The target was a stress responsive alpha-beta barrel domain-containing protein from Marinomonas mediterranea, or possibly one domain of it: MLQHYVVLKYQPETPESHINEFIARMRTLEKEIEHVKYLEIGRDELKEGRSWDLILIMKFESLDSLRAYQEHPKHQDIMRFNGVYVDNIAAIDYTI

The starting design was a 78-residue minibinder: SRKRRSRISRARARAIARRVYREEQREVNRTGSPRRRRLLANLREDFLEVAEEQADKFASDAEAERFMRRFLLAMLDN

The target site included a helical stretch running from charged and polar residues (R67, Q70, E71, Q76) through M79, R80, G83 and V84. Loop residues Q11 and V86 and strand residues H4, V6, D87, N88 and I89 also belonged to it. All structures and binding effects here were computed, and confirming them would take experiments. Each step changed the incumbent, the best binder design up to that point.

## Step 1: positions 57, 74 and 78

The changes were K to R at position 57 in helix 2, A to N at position 74 in helix 3, and N to Q at position 78 in the terminal loop. The starting design could not be placed reliably on the target, so the old contacts were unknown. Predicted affinity rose, and the variant became the incumbent.

R57 hydrogen bonded to target Q11 and the V84 backbone. N74 bonded to the target's V86 backbone and rested against I89, while Q78 met target M79. Any of these may have helped settle the pose, and no single change could be credited.

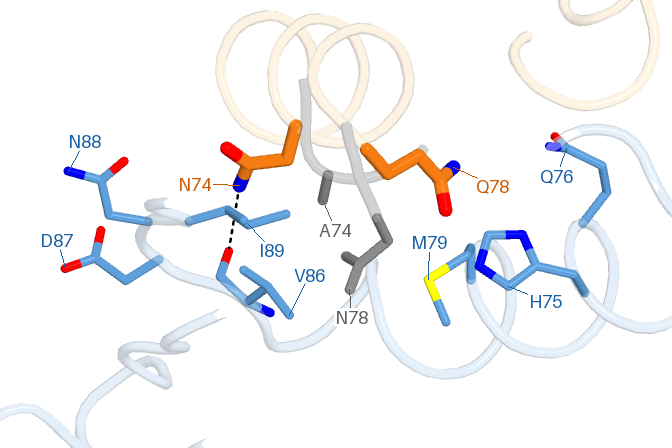
N to Q at position 78 and A to N at position 74, with old side chains gray, new ones orange and target residues, including M79, V86 and I89, blue. These views use one predicted model apiece and draw its polar contacts as dashes; some don't hold up in repeat predictions, and the text doesn't count them.

## Step 2: position 36

The change was R to Q at position 36, a helix 2 residue without a consistent target contact. Predicted affinity held level, and the incumbent stayed. Glutamine found no partner either, which probably explained the indifference.

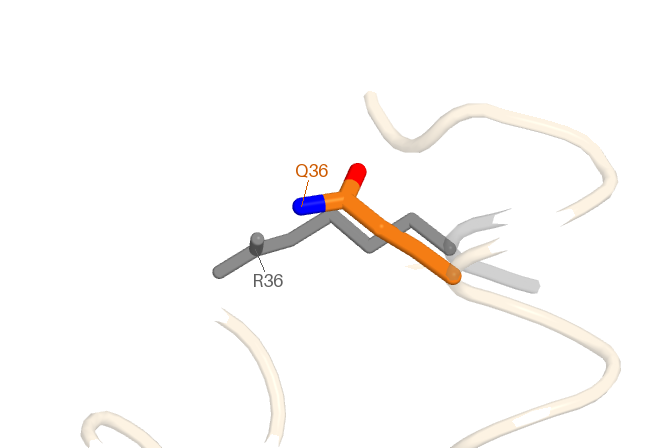
R to Q at position 36, with no target residue near enough to draw.

## Step 3: position 35

Next came R to Q at position 35 in helix 2. The arginine had formed a salt bridge with target E71 and a hydrogen bond with Q70, while lying against the target's like-charged R67. There was no clear predicted gain or loss, and the change was not kept. Glutamine touched target R67 and hydrogen bonded to Q70 and E71, so relief from repulsion may have offset the missing salt bridge.

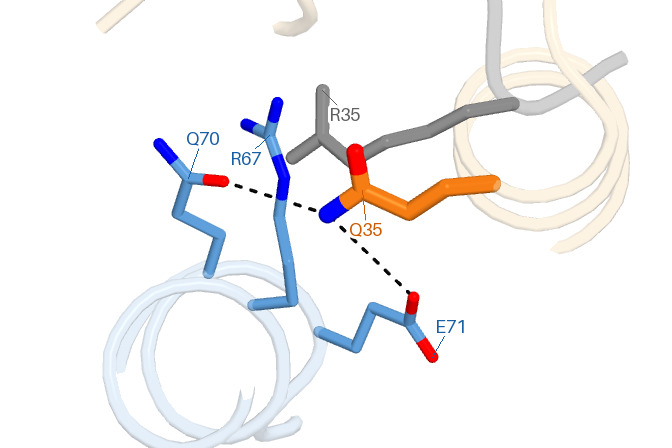
R to Q at position 35, beside target R67, Q70 and E71.

## Step 4: position 71

This step changed F to V at position 71 in helix 3, where the ring had lain against target R80, G83 and V84. The variant was a poorer predicted binder and had no reliable pose. Glycine's lack of a side chain leaves room on a helix surface, and valine was probably too short to fill that space at target G83.

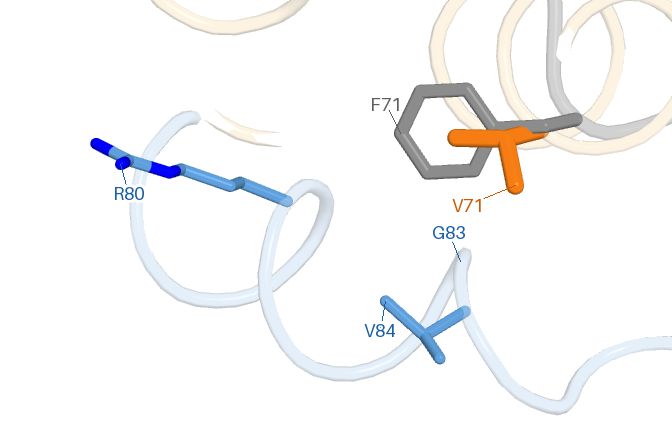
F to V at position 71, facing target R80, G83 and V84.

## Step 5: positions 46, 71 and 78

D to E at position 46 came with F to D at position 71 and Q to E at position 78. D46, in helix 2, had paired with target R80, F71 had covered the patch around target G83, and Q78 had touched target M79. Predicted affinity fell sharply, and no dependable pose remained. A charge in place of the ring was a plausible cause, though the changes were not tested separately.

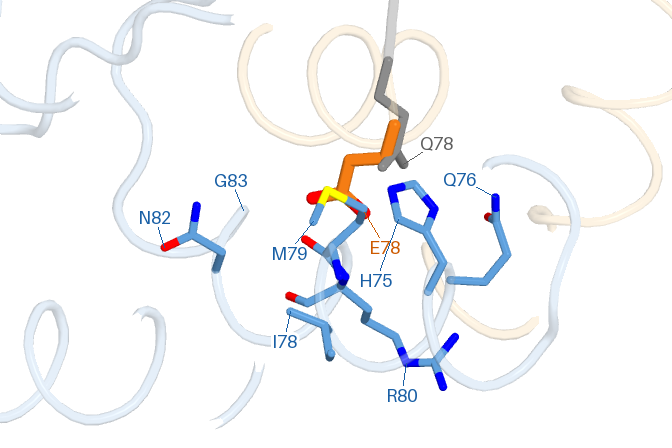
Q to E at position 78, overlaid on the earlier pose near target Q76, M79 and R80.

## Step 6: position 57

The change was R to L at position 57, where arginine had hydrogen bonded to target Q11 and the V84 backbone. A predicted loss followed, and the binder's placement became uncertain. Leucine's side chain cannot donate hydrogen bonds, which suggested that this position needed polar reach more than hydrophobic bulk.

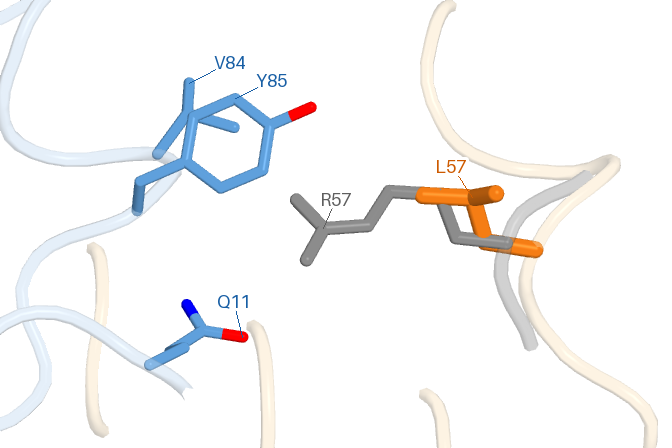
R to L at position 57, near target Q11, V84 and Y85.

## Step 7: position 71

Here the change was F to Q at position 71, whose ring had contacted target R80, G83 and V84. The result was a much poorer predicted binder with no settled pose. A flexible, polar amide was probably ill suited to a surface of backbone and aliphatic carbon.

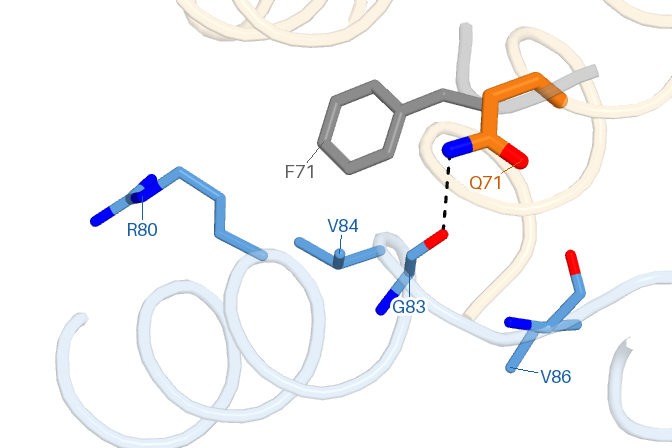
F to Q at position 71, with target R80, G83, V84 and V86.

## Step 8: position 54

This step tried Q to A at position 54 in helix 2, where glutamine had leaned on target V84. Predicted affinity fell. Alanine made no lasting contact, presumably because it could not reach the valine.

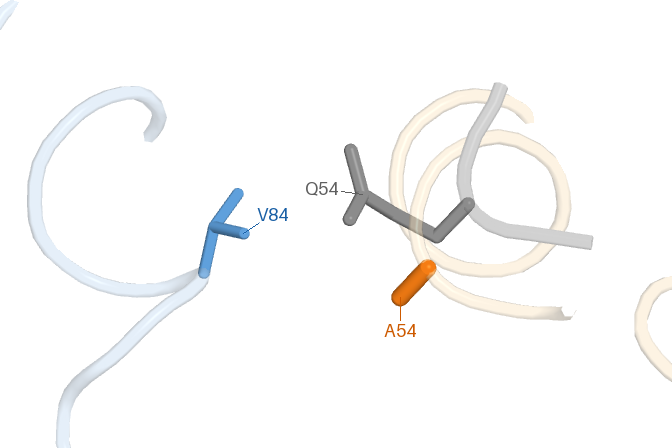
Q to A at position 54, beside target V84.

## Step 9: position 54

The same neighbor of target V84 was changed again, with Q to R at position 54. This gave a predicted loss. The arginine only grazed target V84 and Y85, and binder R57 lost its hydrogen bonds to the target. Another long, positive side chain one helical turn away may have displaced R57.

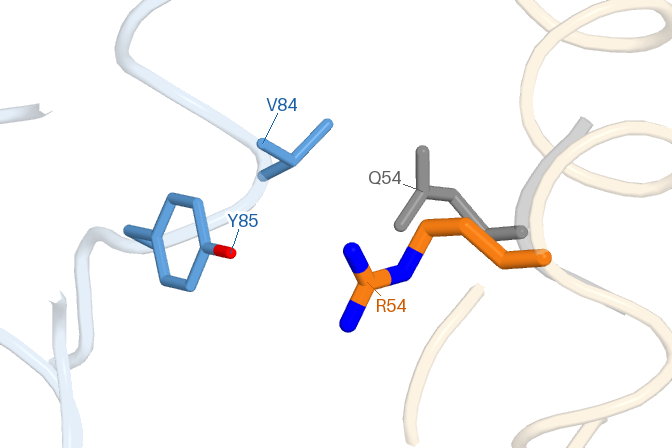
Q to R at position 54, near target V84 and Y85.

## Step 10: positions 54, 70 and 71

The changes were Q to F at position 54, R to N at position 70 and F to G at position 71. Q54 and F71 had both touched target V84, while R70, in helix 3, had contacted target Q11 and formed a salt bridge with D87. The predicted loss was large, and the pose could not be trusted. Removing F71 fitted the earlier losses, but its share could not be isolated.

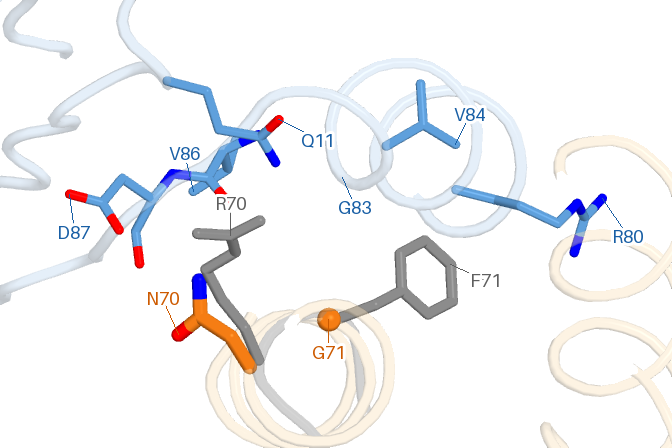
R to N at position 70 and F to G at position 71, overlaid on the earlier pose near target Q11, G83, V84 and D87.

## Step 11: position 71

The next change was F to M at position 71, opposite target R80, G83 and V84. Predicted affinity fell steeply, leaving no credible pose. Because methionine is also sizable and nonpolar, the patch seemed to need the flat, rigid shape of the ring as well as its hydrophobicity.

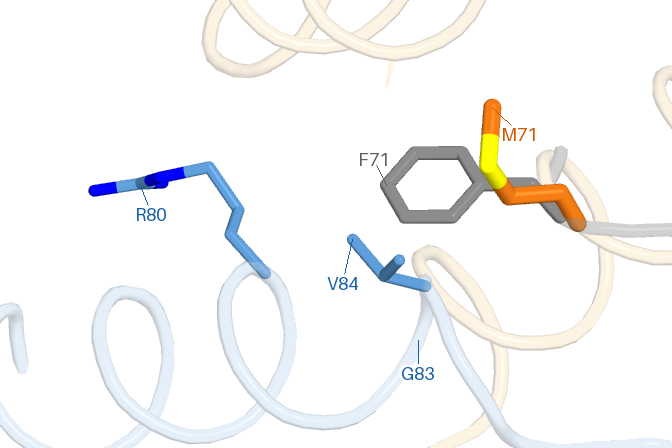
F to M at position 71, facing target R80, G83 and V84.

## Step 12: position 70

This step changed R to K at position 70, which had touched target Q11 and paired with D87. Predicted affinity was essentially unchanged, so the incumbent remained. Lysine kept the salt bridge and bonded to the target's D87 backbone, apparently serving as an equivalent.

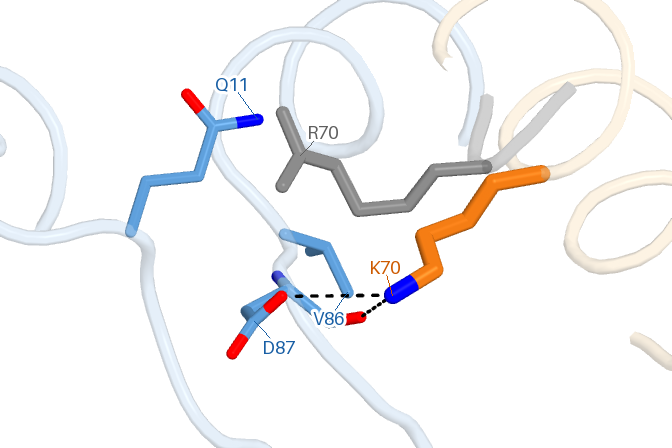
R to K at position 70, near target Q11, V86 and D87.

## Step 13: positions 35, 43 and 71

R to K at position 35 was combined with L to V at position 43 and F to T at position 71. R35 had engaged target R67, Q70 and E71, L43 in helix 2 had no regular partner, and F71 had covered target G83 and its neighbors. The variant was a far poorer predicted binder and could not be placed reliably. The missing ring was again the likeliest cause, although the other changes may have contributed.

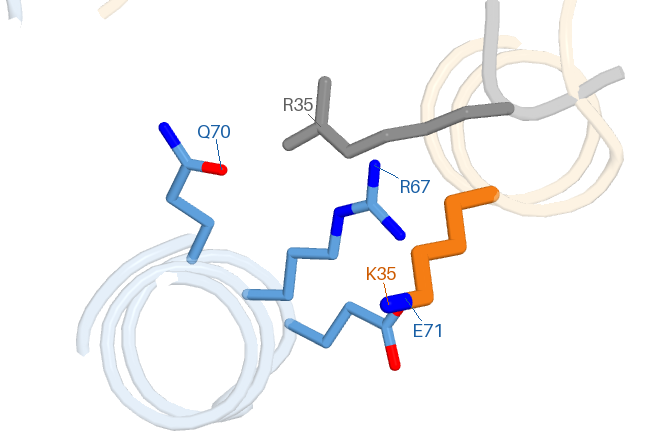
R to K at position 35, beside target R67, Q70 and E71.

## Step 14: position 77

The change was D to Y at position 77, at the end of helix 3, where aspartate had made no persistent contact. It brought a predicted gain and a new incumbent.

The pose shifted, and the Y77 backbone hydrogen bonded to target Q70. Binder R35 moved its charge away from target R67, though binder R36 came near that residue and binder R38 lost a salt bridge to target E71. Since the new bond used the backbone, the benefit may have come from repositioning the binder; the contacts showed no direct role for the ring.

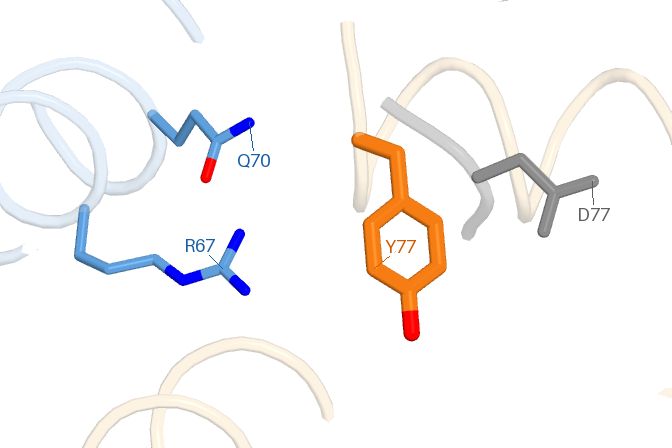
D to Y at position 77, near target R67 and Q70.

## Step 15: position 53

Next was E to W at position 53 in helix 2, where glutamate had formed a salt bridge with target R80. A large predicted loss resulted. Tryptophan held no stable contact with the target, so the lost charge pairing, the added bulk or both may have been responsible.

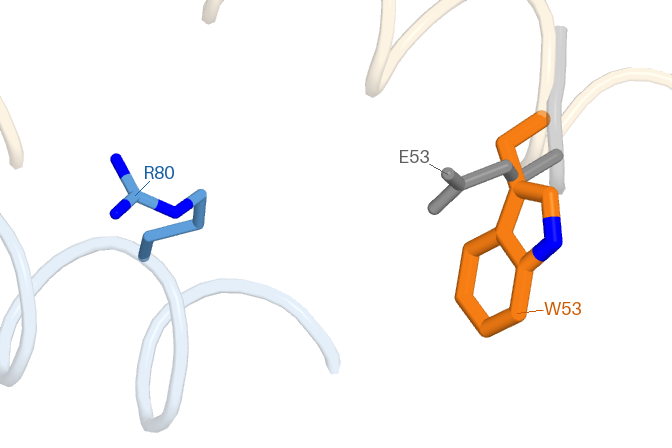
E to W at position 53, beside target R80.

## Step 16: position 35

This step tried R to W at position 35. In the shifted pose, arginine had lain along target R67 and A68 and paired with E71. Predicted affinity fell. Tryptophan touched target R67 and Q70 and hydrogen bonded to E71, but binder R36 lost its contacts with target R67 and Q70. As neutral glutamine had been tolerated earlier, bulk seemed a likelier problem than the loss of charge.

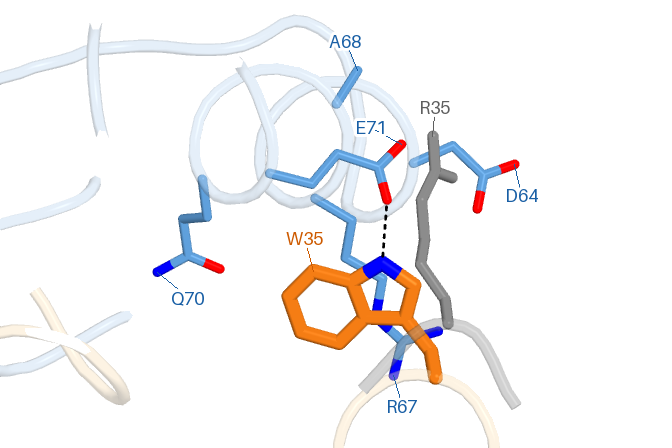
R to W at position 35, among target R67, A68, Q70 and E71.

## Step 17: position 70

The change was R to V at position 70. Arginine had by now touched target N88 and held D87 through a salt bridge and a backbone hydrogen bond. The variant was a better predicted binder and replaced the incumbent.

Valine nestled against target V86 and D87, and binder R66 took up hydrogen bonding to the D87 backbone, while binder R57 let go of target Q11. A compact nonpolar residue probably suited target V86, with R66 supplying the polar contact from one turn away.

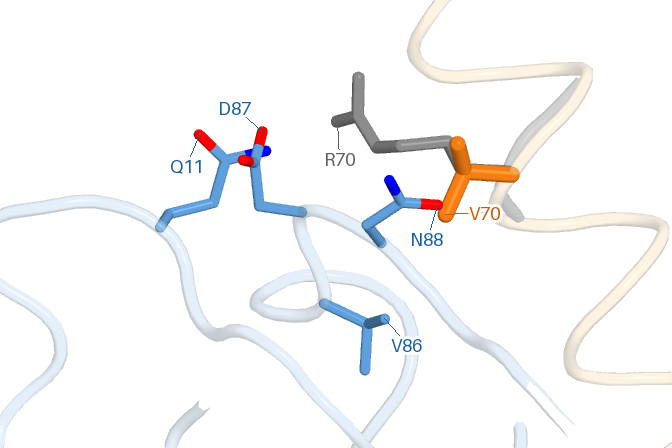
R to V at position 70, near target Q11, V86, D87 and N88.

## Step 18: position 78

This step changed Q to A at position 78. Glutamine had contacted target V6, L8, L56, M79 and I89, with its backbone bonded to target H4. Predicted affinity rose, and the change was kept.

Alanine retained the target H4 and M79 contacts and added a backbone hydrogen bond to target Q70. Taking a polar amide out of hydrophobic surroundings may have helped. The gain came even though binder E49 and E53 lost their salt bridges to target R80, so that pairing alone probably did not explain step 15.

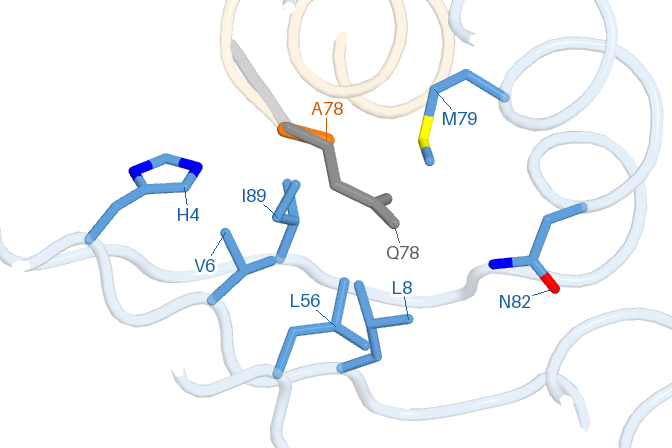
Q to A at position 78, among target H4, V6, L8, L56, M79 and I89.

## The resulting design

The best design came from step 18 and was a far better predicted binder than the start, with a confidently modelled interface. It carried forward R57, V70, N74, Y77 and A78.

Its sequence was: SRKRRSRISRARARAIARRVYREEQREVNRTGSPRRRRLLANLREDFLEVAEEQADRFASDAEAERFMRVFLLNMLYA

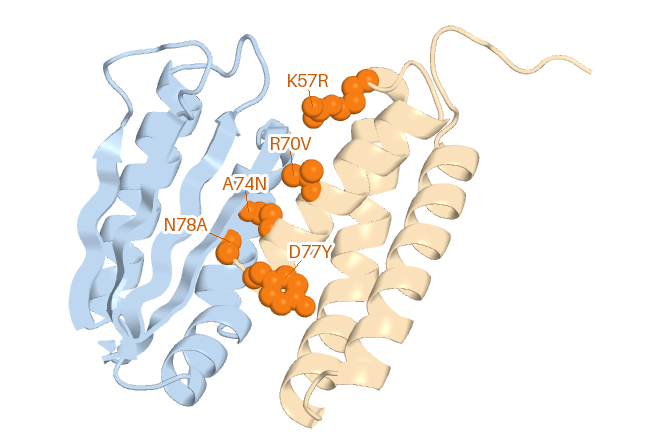
The whole final complex, with the target pale blue, the binder pale orange and side chains that differ from the start as orange spheres.

Above all, the predictions favored phenylalanine at binder position 71, against target R80, G83 and V84. Around it they favored a compact nonpolar residue at 70 beside target V86, an arginine at 57 reaching the target's V84 backbone, and a small residue at 78 beside target M79. Tyrosine was preferred to aspartate at 77, although its contact ran through the backbone.

In the final model, binder N74 and M75 also engaged the target helix around M79, and binder R35, D46 and R66 paired with target E71, R80 and D87, respectively. Of these, only R35 was changed alone, and it tolerated glutamine. The predictions argued against replacing F71 with smaller, polar or flexible side chains, and against leucine at 57, alanine or arginine in place of Q54, and tryptophan at 35 or 53.